Substitutions in a nanobody against a bacterial DUF6572 domain-containing protein

Target, a bacterial DUF6572 domain-containing protein: MSIDQSETVDIISQAPDGTVVLTISDHLEWDAENEHLLLLQEKLNSYFRFLESGEIYESYPCAKGANFLLSLVCQFRPTEVALGFLERVRSIAESAGCGFSWGPLNGAYIDDHN

Starting nanobody, numbered sequentially rather than by an antibody scheme: EVQLVESGGGLVQAGESLRLSCAASGSIASTLAVGWYRQPPGKQREGVAAIELGNKLKYAESVKGRFAISKANAKNTVYLQMNSLRPEDTAVYYCKVLTRLDEYWGQGTQVTVSS

Modelled complex:
């Protein structure tokens, strides 16, 4: 994993029930030194700053009055350590009224076929 | 770091009102959420009221219609107006401010409601 592979295409969409979904694409392997977790934490902080500042309403006016979901789409299956971090993030996000979920794009992680 | 100090607790009789205040050492205008929690004697801490993303108000079912959360951004203060207090509202009340992935908690203020 290279630390300078930080460019992830951010997608803002709206579900049929009106929920605004912010999708985070994550192509990185989960490394033993937890460098991936540190990068992910900084990325999540950026998304939360975007929400708290109200910038989302300038970029996506339909978000006014909506519920929010952050959806992390991972290529590689999270390790046990990573799952602990993700569960903590979900707990924090939910206390602010924002959902948080994670999973593979098409039902399977790339490393499940080993 | 944000520091939070609660005030306004005390001993009151059932049916009376109290207003709790939570003074923050930093701006609360741009936060993910602000809220009030309480820990009744011998029980786990529970959510009471919150101002969430998009300024959405959330209340525990047991306090709807009796409690009102508000904030004054110019004073960096969060309030909880507690009306029609009941003995079961007795608890230590805590203020929480959430900014990004950082949670900040006050020290708590005791509210005791006698019958």
């Amino acid at each position: 994993m290279s630390i300078d592979q930080s460019e992830t295409v951010d997608i803002i969409s709206q579900a049929p029930d009106g929920t605004v979904v912010l999708t985070i694409s994550d192509h990185l392997e989960w490394d033993a030194e937890n460098e991936h977790l540190l990068l992910l934490q900084e990325k999540l902080n950026s998304y939360f700053r975007f929400l708290e500042s109200g910038e989302i309403y300038e970029s996506y006016p339909c978000a006014k009055g909506a519920n929010f979901l952050l959806s992390l789409v991972c290529q590689f299956r999270p390790t046990e350590v990573a799952l602990g971090f993700l569960e903590r993030v979900r707990s924090i996000a939910e206390s602010a009224g924002c959902g948080f979920s994670w999973g593979p794009l098409n039902g399977a992680y790339i490393d499940d076929h080993n | 770091e944000v520091q939070l100090v609660e005030s306004g607790g005390g001993l009151v009789q059932a049916g009376e009102s109290l207003r709790l205040s939570c003074a923050a050492s930093g701006s609360i205008a741009s936060t993910l959420a602000v809220g009030w929690y309480r820990q009744p004697p011998g029980k786990q801490r529970e959510g009471v009221a919150a101002i969430e993303l998009g300024n959405k108000l959330k209340y525990a079912e047991s306090v709807k219609g009796r409690f009102a959360i508000s904030k004054a951004n110019a004073k960096n203060t969060v309030y909880l107006q507690m009306n029609s207090l009941r003995p079961e509202d007795t608890a230590v009340y805590y203020c929480k401010v959430l900014t990004r992935l950082d949670e900040y908690w006050g020290q708590g203020t005791q509210v005791t409601v006698s019958s």

All structures and effects on binding here are computed predictions, not measurements.

Round 1 makes S30P in the binder's CDR1 and K56S in CDR2. S30 grazes target E52 and S53, while K56 rests on target G65 and hydrogen-bonds to N67 and the A66 backbone. Would you expect the pair to destabilise the complex?

Result: No, predicted stability stays about the same, and the starting design stands. P30 settles against target F48 and R49, while S56 holds no lasting contact. Either the lysine's bonds matter little or the proline compensates.

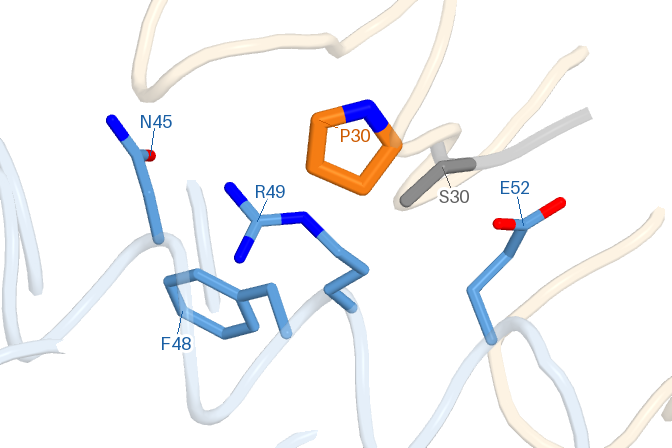
S30P by target N45, F48, R49 and E52, with the old side chain gray, the new one orange and the target blue. Each close-up shows one of several predicted models, with close polar atoms joined by dashes; only those that persist from model to model count as bonds in the text.

Round 2 tries S30N and T31Q in CDR1, where both original residues only brush target E52, and S30 also S53. Is this variant a predicted upgrade or downgrade?

Result: A downgrade, and it is dropped. No reliable pose emerges, so contacts cannot show which substitution is responsible.

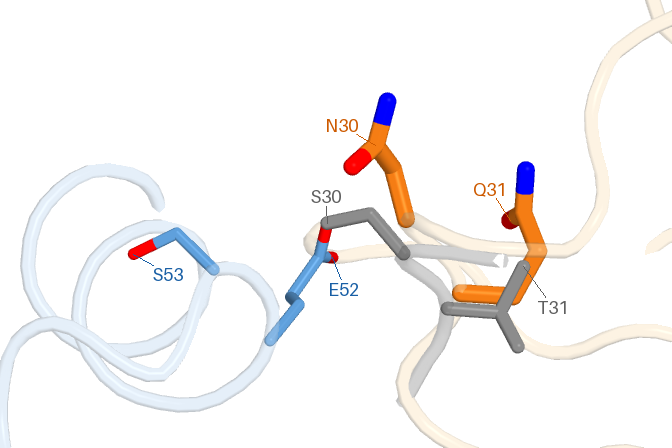
S30N and T31Q by target E52 and S53.

Round 3 pairs S30N, at that same light contact, with L98I in CDR3, where the leucine lies against target A96. What happens to predicted binding?

Result: It improves, and both substitutions are carried forward. N30 remains peripheral, I98 reaches target S95 as well as A96, and binder L101 gains a backbone hydrogen bond to target R88 while leaving I92. The branched isoleucine may fit this helix better, though neither substitution is tested alone.

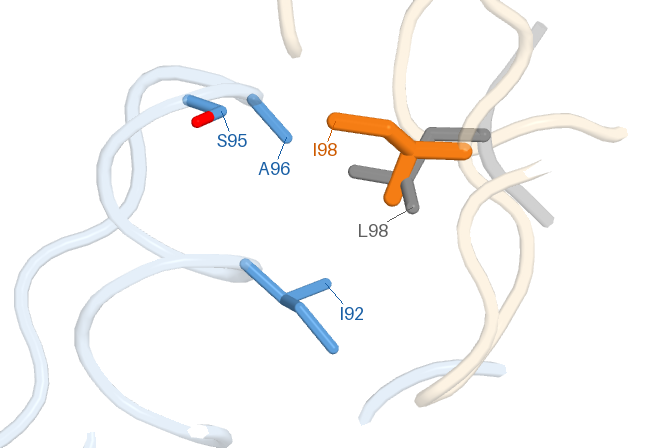
L98I by target I92, S95 and A96.

Round 4 makes K56R in CDR2, where the lysine hydrogen-bonds to target N67 and the A66 backbone. Should this strengthen or weaken the modelled complex?

Result: Neither, so K56 stays. Arginine makes the same bonds, suggesting that either long, positive side chain can serve this target loop.

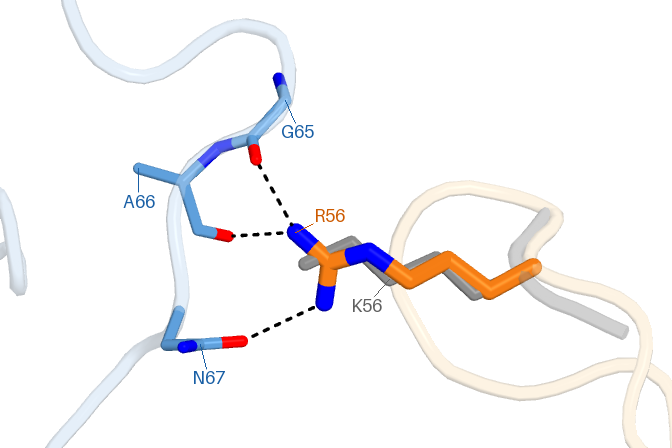
K56R by target G65, A66 and N67.

Round 5 makes L101N in CDR3. The leucine nestles among target Q41, L44, N45, F48 and V89, with its backbone bonded to R88. Is the variant predicted to strengthen or weaken binding?

Result: It is predicted to weaken binding greatly, and L101 stays. The variant has no dependable pose. A small polar amide is probably a poor filling for this largely hydrophobic patch between two helices.

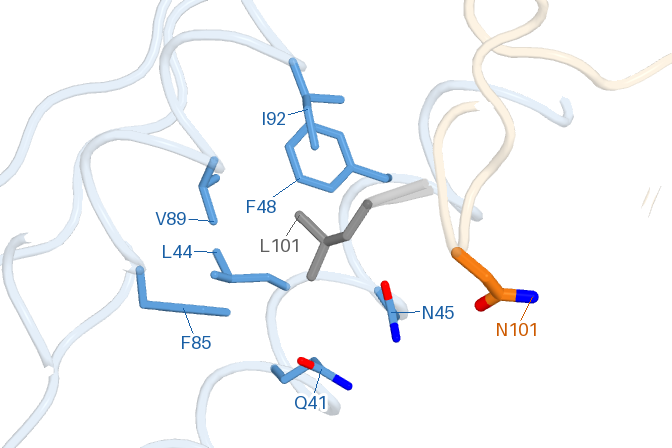
L101N by target Q41, L44, N45, F48, F85, V89 and I92.

Round 6 combines T31L in CDR1 with I98S in CDR3. T31 skims target E52, and I98 sits against target S95 and A96. Would the pair be expected to disrupt binding?

Result: Yes, predicted binding is severely disrupted, and both are discarded. No trustworthy pose is found. Serine may remove useful nonpolar bulk, but the leucine could also be responsible.

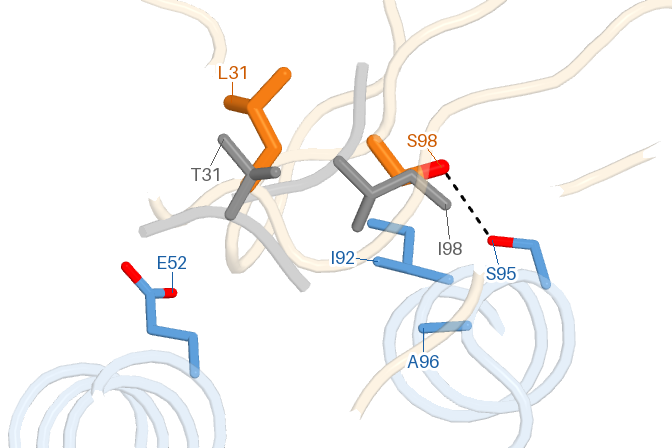
I98S and T31L by target E52, I92, S95 and A96.

Round 7 makes G54L in CDR2, where the glycine hardly reaches target Y57. Would you expect this to destabilise the complex?

Result: Yes, the complex is likely much less stable, and the glycine stays. With no credible pose, the cause is uncertain. Leucine's branched, nonpolar side chain may fit this spot badly.

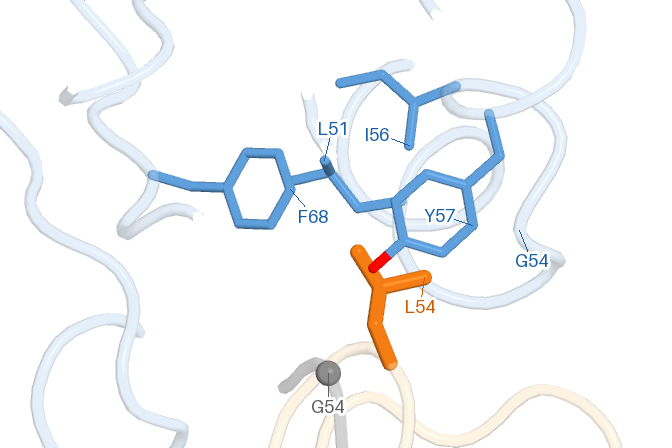
Binder G54L by target L51, G54, I56, Y57 and F68.

Round 8 tries N30R in CDR1 and E52I in CDR2. N30 lightly touches target E52 and S53, while the binder's own E52 lies on target A96 and G97. Is this a predicted upgrade or downgrade?

Result: Neither; it is a sideways move and is not kept. R30 leans on target S53, and I52 keeps A96 but loses G97. Binder position 52 seems not to need a negative charge, unless the arginine masks a loss.

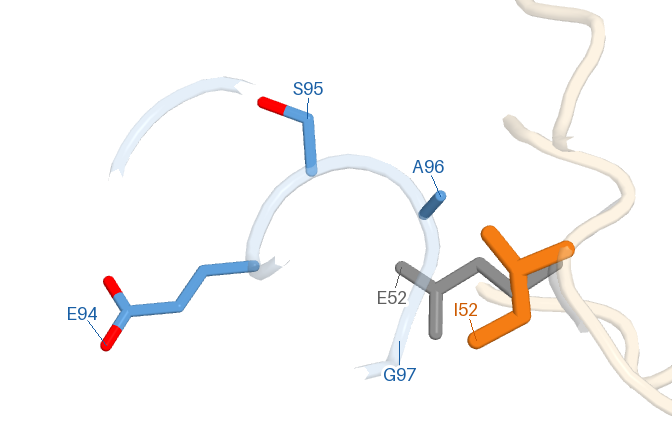
Binder E52I by target E94, S95, A96 and G97.

Round 9 makes E52Y alone, again replacing the binder glutamate that lies on target A96 and G97. What happens to predicted binding?

Result: It gets much weaker, and the substitution is dropped. No convincing pose appears. A rigid aromatic ring may be too bulky against the end of this target helix.

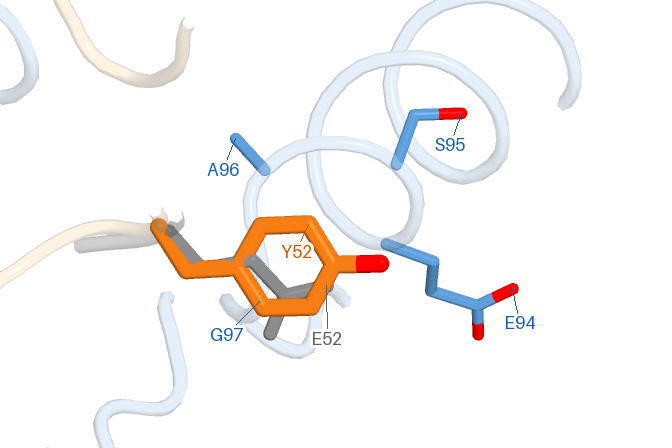
Binder E52Y by target E94, S95, A96 and G97.

Round 10 replaces the same binder glutamate, beside target A96 and G97, through E52Q. Should this strengthen or weaken the modelled complex?

Result: It strengthens it, and Q52 joins the best design so far. Glutamine keeps both contacts and adds a hydrogen bond to the target S95 backbone, although binder L101 loses its bond to R88. The likely advantage is that an amide of similar size can donate to a backbone carbonyl, which a charged glutamate cannot.

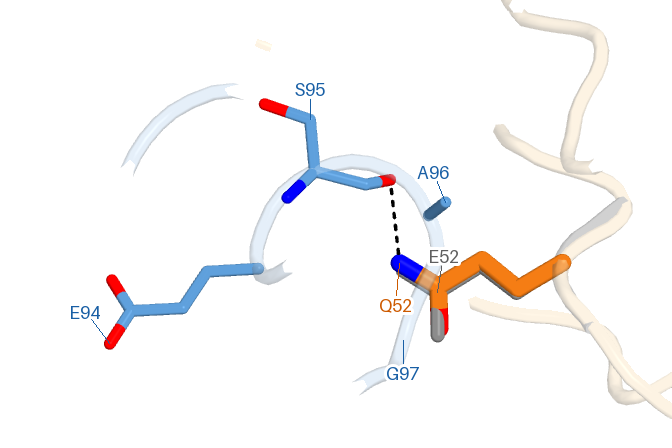
Binder E52Q by target E94, S95, A96 and G97.

Round 11 combines T31S in CDR1 with K56R in CDR2. T31 grazes target E52, and K56 bonds to target N67 and the A66 backbone. Is the variant predicted to strengthen or weaken binding?

Result: It is predicted to weaken binding, so neither is kept. S31 still grazes target E52 and R56 adds a bond to the G65 backbone, but binder T99 loses its hydrogen bond to target E52. Since K56R was neutral earlier, suspicion falls on T31S, whose missing methyl group may help shape CDR1.

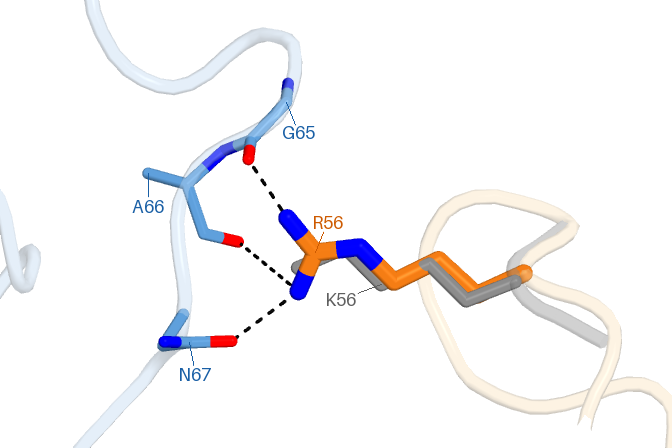
K56R by target G65, A66 and N67.

Round 12 pairs N30R in CDR1 with L101N in CDR3. N30 now rests on target S53, and L101 on target Q41, L44, F48 and V89. Would the pair be expected to disrupt binding?

Result: Yes, predicted binding suffers badly, and both are dropped. R30 only brushes target E52, N101 makes just a backbone bond to R88, and binder Q52 loses its bond to target S95. As in round 5, losing the leucine's hydrophobic packing is the likely cause.

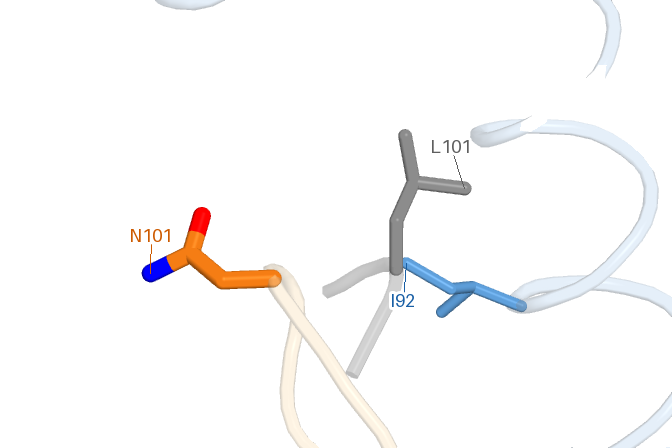
L101N by target I92.

Round 13 makes T31F and L32K in CDR1. T31 is at the fringe of target E52, whereas L32 presses against target F48, E52 and A96. Would you expect these to destabilise the complex?

Result: Yes, the complex is likely far less stable, and both are discarded. F31 spreads over target N45, F48, R49 and E52, but K32 retains only a faint touch on E52, and CDR2 loses its bonds to target S95 and N67. The ring's new contacts apparently cannot offset these losses.

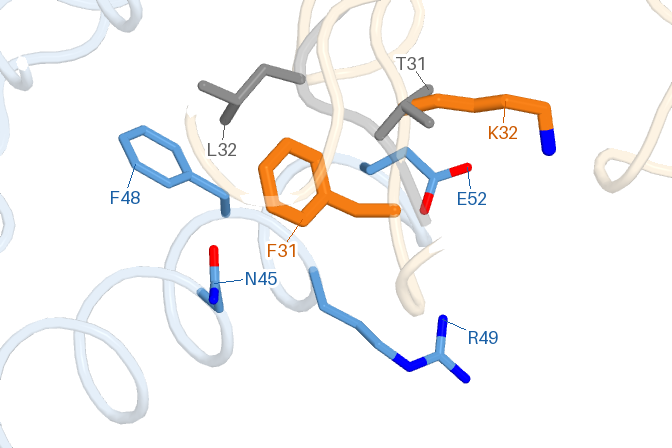
L32K and T31F by target N45, F48, R49 and E52.

Round 14 tries L32H in CDR1 and K96H at the base of CDR3. L32 lies against target F48, E52 and A96, and binder K96 hydrogen-bonds to target S95. Is this a predicted upgrade or downgrade?

Result: A downgrade, and it is set aside. H32 keeps target F48 and hydrogen-bonds to target E52 but leaves A96, while H96 makes no stable contact. Either the lost leucine packing or the shorter reach at binder position 96 could explain it.

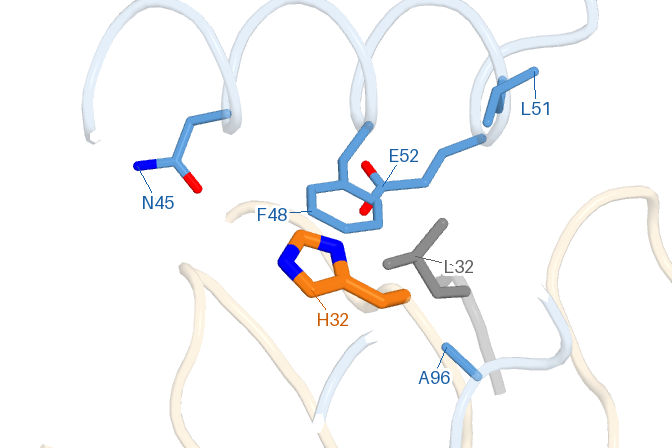
L32H by target N45, F48, L51, E52 and A96.

Round 15 makes L32Q in CDR1 and L101I in CDR3. Both leucines touch target F48; L32 also meets target E52 and A96, and L101 meets Q41, L44 and V89. What happens to predicted binding?

Result: It gets weaker, so both leucines stay. Q32 keeps the same neighbours, while I101 trades target L44 and V89 for F85. Polarity at binder position 32 or altered branching at 101 may be to blame.

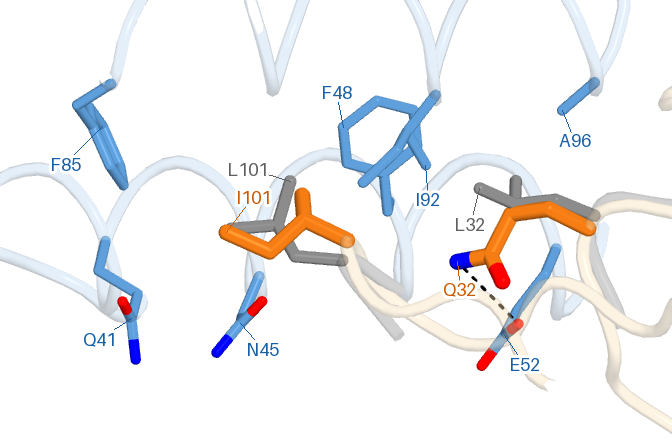
L101I and L32Q by target Q41, N45, F48, E52, F85, I92 and A96.

Round 16 makes R100Q in CDR3. The arginine lies along target N45 and F48, near the likewise positive R49, and its backbone bonds to target E52. Should this strengthen or weaken the modelled complex?

Result: It weakens it greatly, and R100 stays. Q100 still touches target N45 and F48 and hydrogen-bonds to N45, but the bond to target E52 disappears and CDR2 contacts shift. Arginine's length and attraction to that glutamate probably outweigh any repulsion from R49.

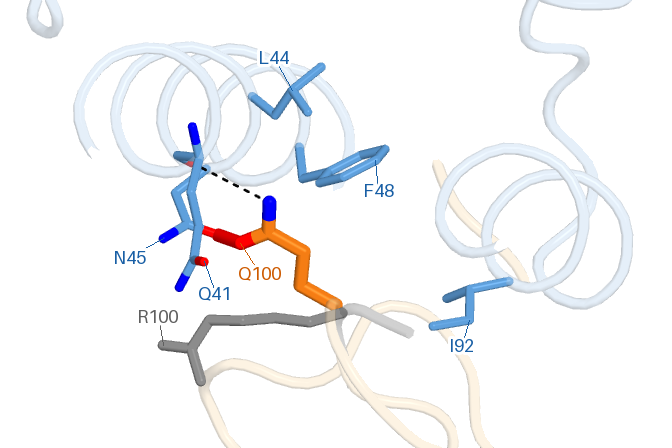
R100Q by target Q41, L44, N45, F48 and I92.

Round 17 makes I98F in CDR3, where the isoleucine contacts target S95 and A96. Is the variant predicted to strengthen or weaken binding?

Result: It is predicted to weaken binding sharply, and I98 stays. F98 touches target I92 and S95 but not A96, and binder E103 loses contact with I92. Together with the serine variant, this suggests a space suited to a medium-sized aliphatic side chain.

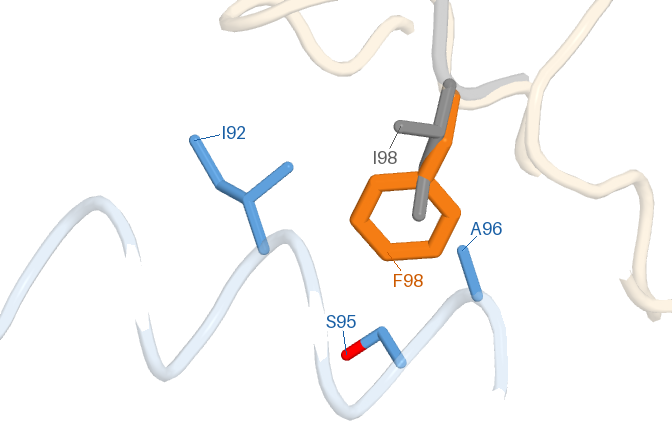
I98F by target I92, S95 and A96.

Round 18 combines G54Q in CDR2 with T99K in CDR3. Binder G54 scarcely touches target Y57, and T99 hydrogen-bonds to target E52. Would the pair be expected to disrupt binding?

Result: No, predicted binding is enhanced, and both are kept. Q54 lies against target Y57, G65 and F68 and hydrogen-bonds to the G65 and A66 backbones, while binder K56 loses its A66 bond. K99 only skims target E52. Glutamine may succeed where leucine did not because its amide can pair with exposed loop backbone, though K99 may also contribute.

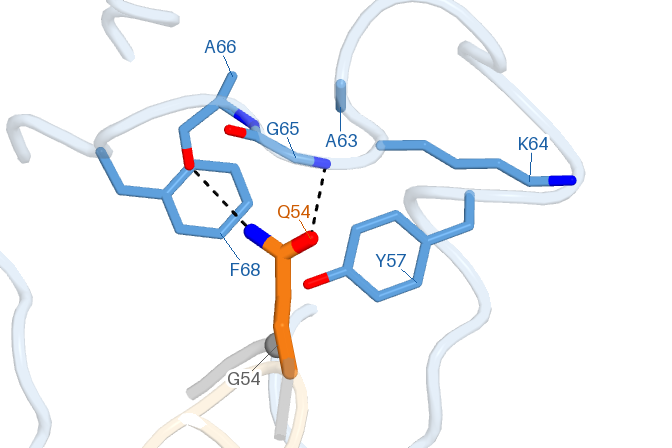
Binder G54Q by target Y57, A63, K64, G65, A66 and F68.

The best design overall carries S30N, E52Q, G54Q, L98I and T99K. It is predicted to bind far better than the start, with a confidently modelled interface.

Final nanobody: EVQLVESGGGLVQAGESLRLSCAASGSIANTLAVGWYRQPPGKQREGVAAIQLQNKLKYAESVKGRFAISKANAKNTVYLQMNSLRPEDTAVYYCKVIKRLDEYWGQGTQVTVSS

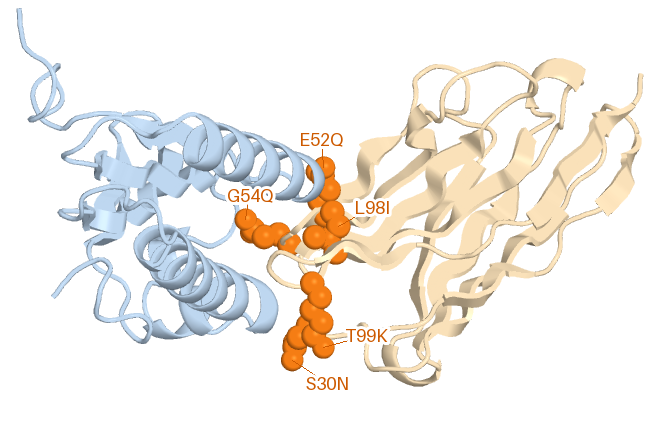
The whole final complex, with the target pale blue, the binder pale orange and side chains that differ from the start as orange spheres.

The predictions favor a binder that covers the target's helical surface around F48, V89 and A96 with aliphatic side chains: leucine at binder positions 32 and 101, isoleucine at 98, and the unvaried L53, which also reaches target L51 and F68. They favor arginine at binder 100, which in the final model lies along target F48 and forms a salt bridge with target E52. Glutamines at binder 52 and 54 supply hydrogen bonds to the target backbone at S95 and at G65 and A66. Binder positions 30 and 56 appear more tolerant.

The predictions disfavor aromatic rings at binder 52 and 98, leucine at 54, glutamine at 100 and asparagine at 101. Every variant replacing binder T31 or L32 also fares worse, though always with a second substitution, so keeping both is the cautious choice.